Researcher: The site has a tryptophan sitting in a loop between a proline and a histidine. It belongs to the target, a Rieske domain-containing protein from Canalipalpata, and the binder is a nanobody.

The target sequence is MATEQWQHIGSEETLKTKPCNRLHAEDDKRYDLVLVYVRGQFYAMEAWCSHAGGPLFKGDIEDFNGRPHIQCPWHGYLFDAETGKNQLGIKQEMFPTKVENGQVYVQYRCALCTSPFPKS

The starting nanobody is QVQLQESGGGLVQPGGSLRLSCAASGRLSKDNVWSWFRQAPGKEREFVAVALSIDGLTFYADSVQGRFTVSRDDAKNTVYLQMNSLKPEDTAVYYCAIINILGSDDFTKYWGQGTQVTVSS

How do the two meet?

Modeller: That tryptophan is W74, numbering each chain sequentially rather than by an antibody scheme. The binder's CDR3 lies against it, CDR1 reaches its neighbour H75, CDR2 covers Y77, and the framework meets an acidic target strand around E62. All structures and outcomes here are computed predictions, not assay measurements. Each variant is compared with the incumbent, the best design so far.

Researcher: Is the target predicted to be bound less tightly after D to F at position 55?

Modeller: Yes, less tightly. This CDR2 aspartate only grazes the target's Y77, and with phenylalanine the model cannot place the binder reliably. A large nonpolar ring may not suit a spot that accommodates a small polar group.

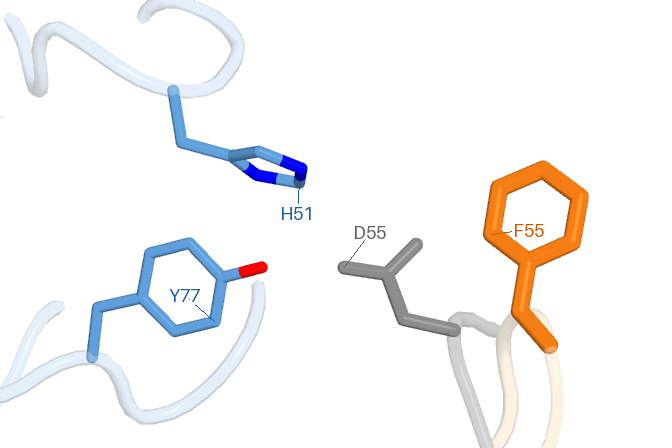
D to F at position 55 near the target's H51 and Y77, with the old side chain gray, the new one orange and target residues blue. Throughout, dashed lines are the polar contacts of just the one model drawn; the discussion ignores those that don't recur across predictions.

Researcher: What's the predicted binding outcome of I to S at position 54?

Modeller: No meaningful shift. The CDR2 isoleucine rests against the target's H75, while serine makes no lasting contact. That packing seems dispensable, though removing it brings nothing, and the incumbent stays.

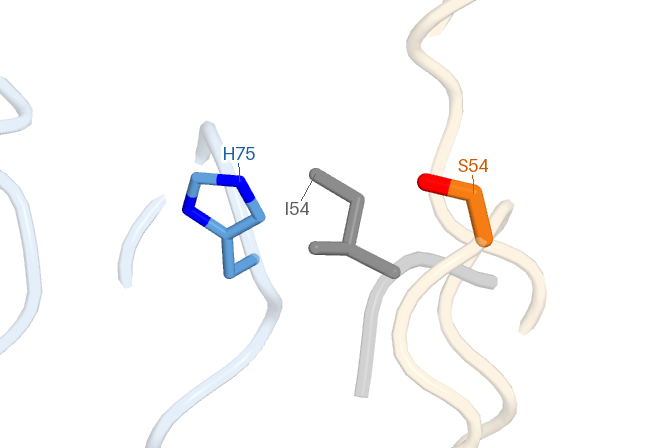
I to S at position 54, with the target's H75.

Researcher: Gain, loss or no change from F to W at position 59?

Modeller: No change in predicted binding. The larger CDR2 ring keeps the target's L88 and trades Q87 for G76 and Y77, while the binder's S104 loses a backbone hydrogen bond to W74. Either aromatic appears to fit, and phenylalanine remains.

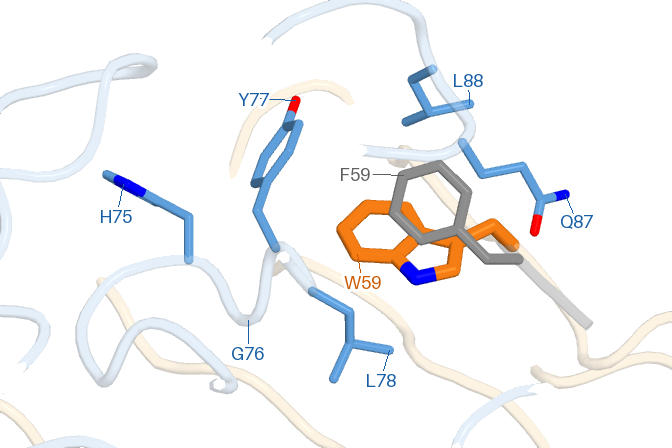
F to W at position 59, with target residues including G76, Y77, Q87 and L88.

Researcher: Does the model expect a looser hold after G to S at position 103?

Modeller: No, a tighter one, so this variant becomes the incumbent. Neither residue at this CDR3 position steadily touches the target. Elsewhere, the binder's I99 gains packing against the target's W74, and S104 loses its backbone hydrogen bond to it. Serine is less flexible than glycine and may settle the loop, but that is an inference.

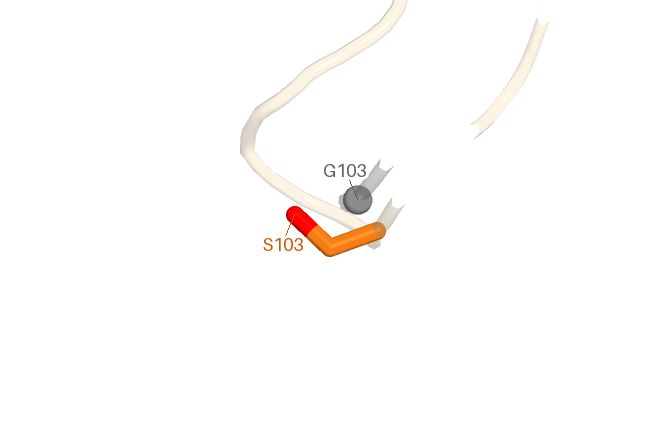
G to S at position 103, with no target residue close enough to draw.

Researcher: What's the computed outcome of F to N at position 107?

Modeller: A large reduction. This CDR3 phenylalanine nestles among the target's P55, K58, P73 and W74. Asparagine offers only a hydrogen bond to the P73 backbone, and the binder's I99 comes away from W74. A polar bond seems a poor substitute for a ring buried against prolines, a tryptophan and a lysine's hydrocarbon stem.

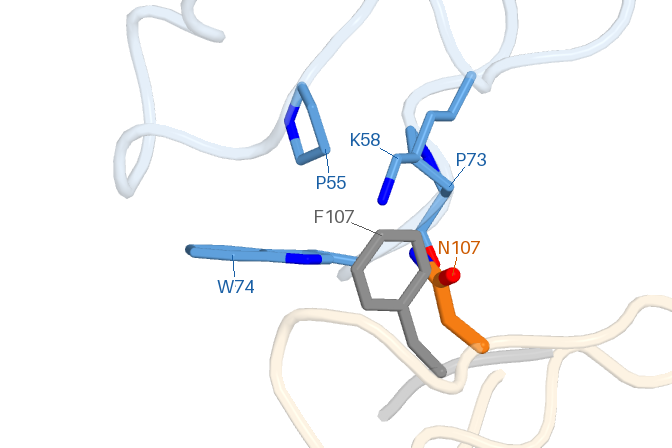
F to N at position 107, with the target's P55, K58, P73 and W74.

Researcher: Gain, loss or no change from V to T at position 33?

Modeller: A predicted gain, and threonine is carried forward. It preserves valine's packing from CDR1 against the target's H75 and adds a hydrogen bond to that residue's backbone. The binder's I101 now reaches H75 too. Keeping valine's shape while adding a hydroxyl plausibly suits a close fit beside polar backbone.

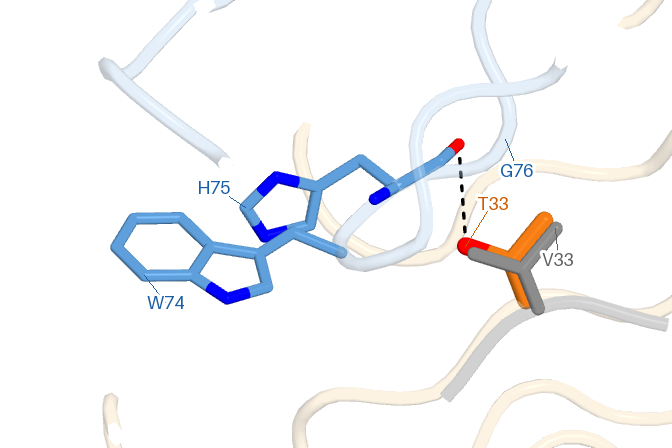
V to T at position 33, with the target's W74, H75 and G76.

Researcher: Is modelled binding weaker after I to V at position 101?

Modeller: No, about equal, so isoleucine stays. The shorter CDR3 side chain keeps the target's W74 but loses H75, while the binder's I99 picks up Q71. Valine apparently supplies enough nonpolar surface.

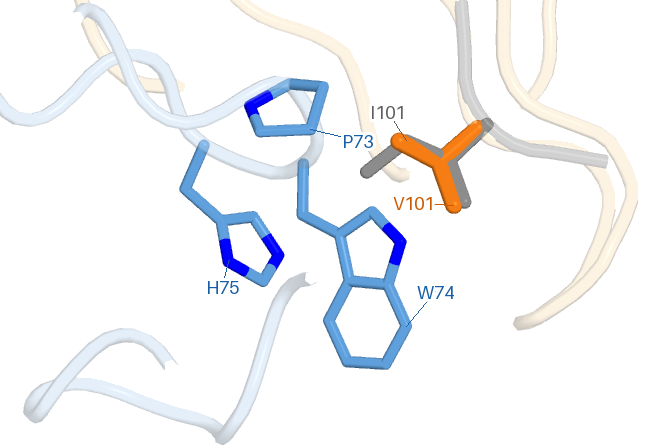
I to V at position 101, with the target's P73, W74 and H75.

Researcher: What's the predicted outcome of F to W at position 107?

Modeller: A large reduction. Tryptophan touches the same target residues as phenylalanine, P55, K58, P73 and W74, so the contacts do not explain it. Taken with asparagine, it suggests that the pocket selects for size and shape as well as nonpolar character.

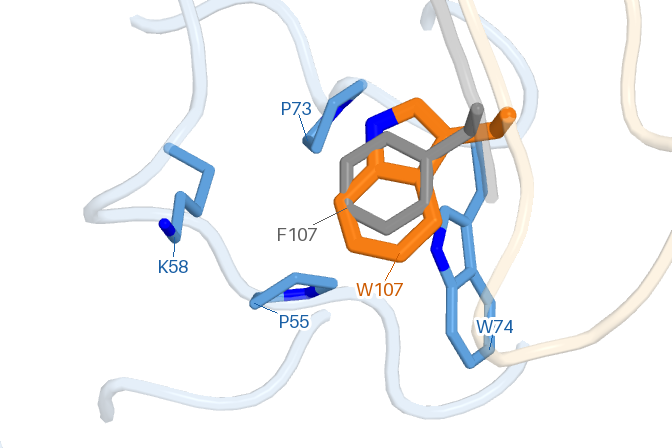
F to W at position 107, with the target's P55, K58, P73 and W74.

Researcher: Gain, loss or no change from D to Y at position 31?

Modeller: A predicted loss. In the incumbent, this CDR1 aspartate hydrogen-bonds to the target's H75. Tyrosine finds no stable partner, although the binder's I99 gains contact with Q71. A short carboxylate probably meets the histidine in a way the long ring cannot.

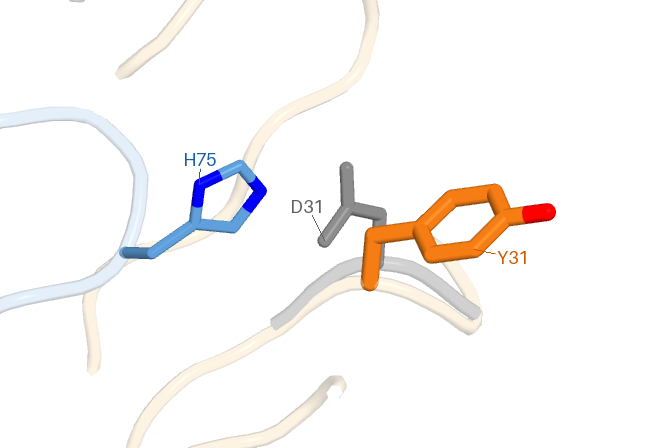
D to Y at position 31, with the target's H75.

Researcher: Is the target expected to be held less tightly after T to H at position 33?

Modeller: Yes, far less tightly. Threonine both packs against the target's H75 and bonds to its backbone, whereas histidine leaves the binding arrangement uncertain. Since valine also fits here, the ring is probably too bulky.

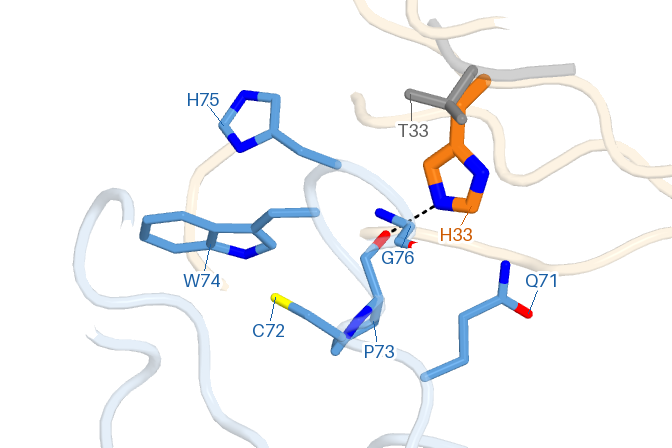
T to H at position 33, with the target's Q71 through G76.

Researcher: What's the modelled outcome of I to W at position 99?

Modeller: A large reduction. The CDR3 isoleucine lies against the target's P73 and W74, and tryptophan keeps only P73. The binder's T33 switches its hydrogen bond from the H75 backbone to that of W74, D31 loses its bond to H75, and I101 loses its packing there. The extra bulk seems to push neighbouring contacts out of register.

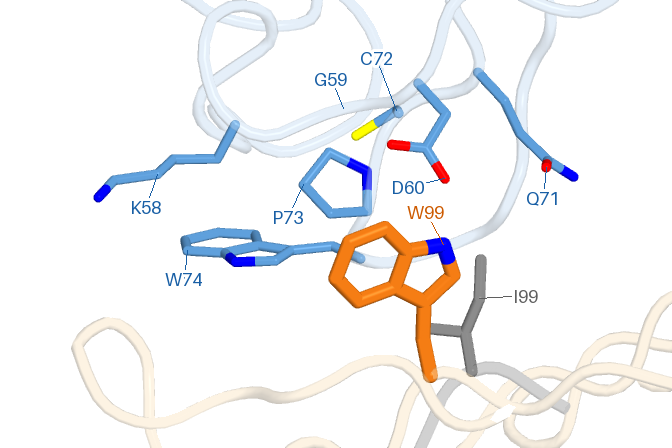
I to W at position 99, with target residues including Q71, P73 and W74.

Researcher: Gain, loss or no change from S to D at position 35 together with L to Y at position 52?

Modeller: A large predicted loss. In the incumbent, S35 in CDR1 hydrogen-bonds to the target's Q71, and L52 in CDR2 leans on Y77. The variant has no dependable pose. Added charge near the acidic strand or crowding at Y77 could be responsible, but the replacements cannot be separated.

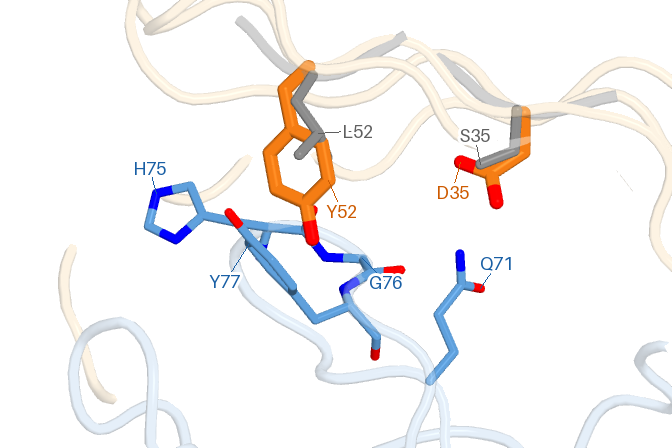
S to D at position 35 and L to Y at position 52, laid onto the earlier design's pose, with the target's Q71, H75, G76 and Y77.

Researcher: Is predicted binding weaker after I to E at position 101?

Modeller: Yes, weaker. Glutamate gives up isoleucine's contacts with the target's W74 and H75, and CDR3 rearranges. The binder's D105 takes over from S104 against W74, while F107 gains H75 but leaves P55 and K58. Since valine is tolerated, the likely problem is a charge where the tryptophan favors nonpolar cover.

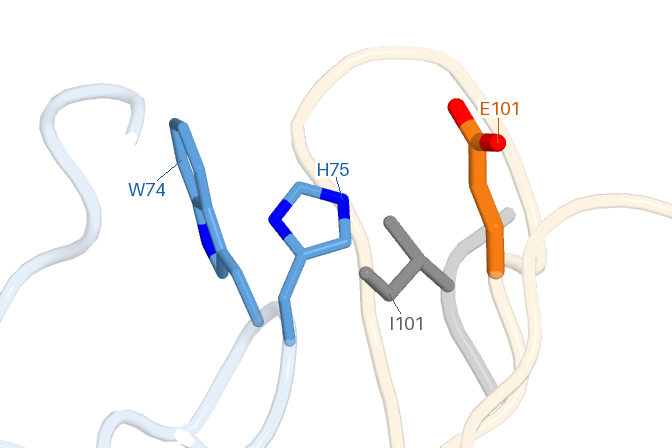
I to E at position 101, with the target's W74 and H75.

Researcher: What's the computed outcome of K to W at position 109?

Modeller: A large reduction. This CDR3 lysine forms salt bridges with the target's D60 and E62 and a hydrogen bond with Q71. With tryptophan, no convincing complex emerges. A bulky neutral ring cannot balance those acids, which probably explains it.

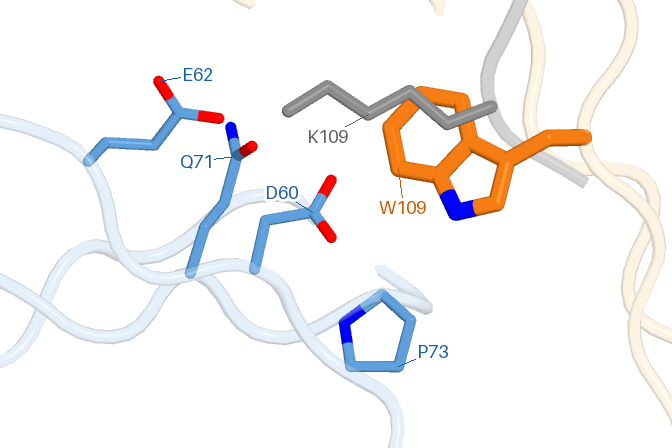
K to W at position 109, with the target's D60, E62, Q71 and P73.

Researcher: Gain, loss or no change from L to G at position 52?

Modeller: A predicted gain, giving a new incumbent. Glycine surrenders leucine's contact with the target's Y77, but the binder's L57 moves in against that ring. Removing the side chain may let CDR2 settle more comfortably. The binder's T33 also loses its hydrogen bond to the H75 backbone, so that bond appears not to be essential.

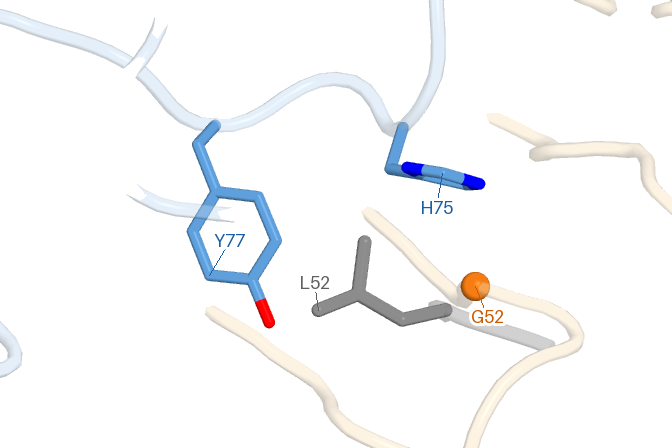
L to G at position 52, with the target's H75 and Y77.

Researcher: Does the model expect a looser hold after L to Y at position 57?

Modeller: No, about the same, and leucine stays. Tyrosine at this CDR2 position keeps the target's Y77, adds packing against H75 and hydrogen-bonds to the H75 backbone. The added contacts bring no evident benefit, so covering Y77 may be all that is needed.

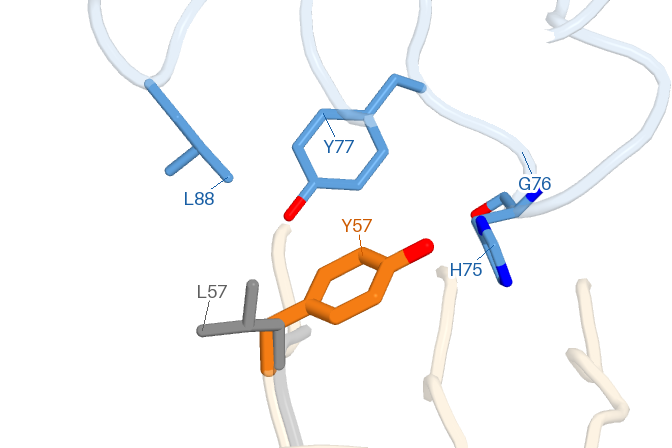
L to Y at position 57, with the target's H75, G76, Y77 and L88.

Researcher: What's the predicted outcome of S to T at position 104?

Modeller: No meaningful shift, so serine is retained. Both small CDR3 side chains touch the target's W74, and the extra methyl seems to make little difference.

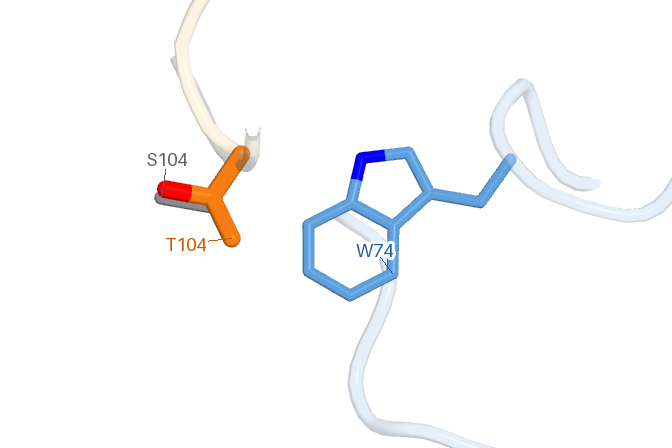
S to T at position 104, with the target's W74.

Researcher: Gain, loss or no change from N to V at position 100 together with I to V at position 101?

Modeller: A predicted gain, and both CDR3 replacements are kept. Position 100 has no persistent target contact before or after, while V101 keeps the target's W74 and lets go of H75, so the contacts do not account for it. V101 alone was neutral in an earlier incumbent, hinting at position 100 or the combination, perhaps through loop shape. V100 never appears alone, however.

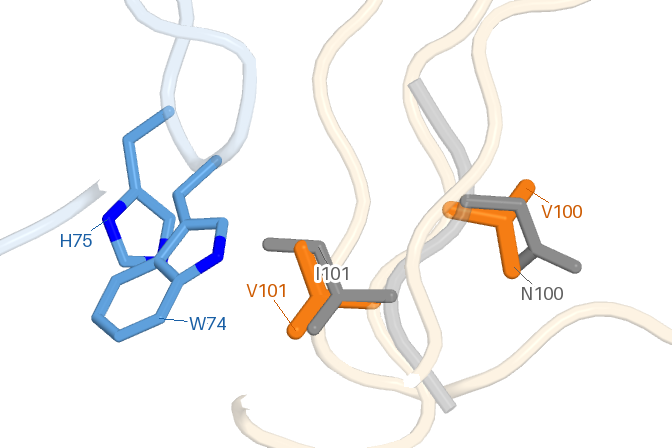
N to V at position 100 and I to V at position 101, with the target's W74 and H75.

Researcher: Which design is best overall?

Modeller: That last variant, which differs from the start by T33, G52, V100, V101 and S103. It is predicted to bind far better than the start, with a confidently modelled interface.

Its sequence is QVQLQESGGGLVQPGGSLRLSCAASGRLSKDNTWSWFRQAPGKEREFVAVAGSIDGLTFYADSVQGRFTVSRDDAKNTVYLQMNSLKPEDTAVYYCAIIVVLSSDDFTKYWGQGTQVTVSS

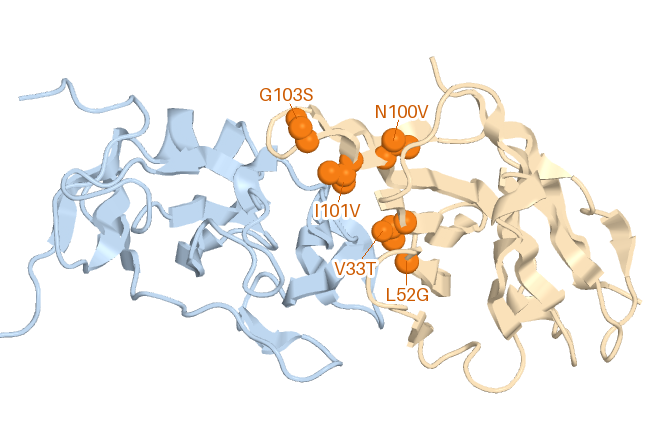
The final complex, with the target pale blue, the binder pale orange and side chains that differ from the start as orange spheres.

Researcher: What does this target want from a binder?

Modeller: The predictions favor closely fitted nonpolar cover around the target's P73 and W74: phenylalanine at binder position 107, isoleucine at 99, and valine or isoleucine at 101. They favor lysine at 109 against the target's D60 and E62, and aspartate at 31 and a compact threonine at 33 beside H75. In CDR2, they favor glycine at 52, leucine or tyrosine at 57 over the target's Y77, and aspartate at 55, which in the final model hydrogen-bonds to H51 and Y77.

The binder's S35 bonds to the target's Q71, and its framework R45, F47 and D62 engage the target's E62 through N65, though none is varied alone. Away from direct contact, serine at 103 is preferred to glycine.

The predictions argue against large rings at binder positions 31, 33, 55, 99 and 109, a negative charge at 101, and either a small polar residue or a larger ring at 107.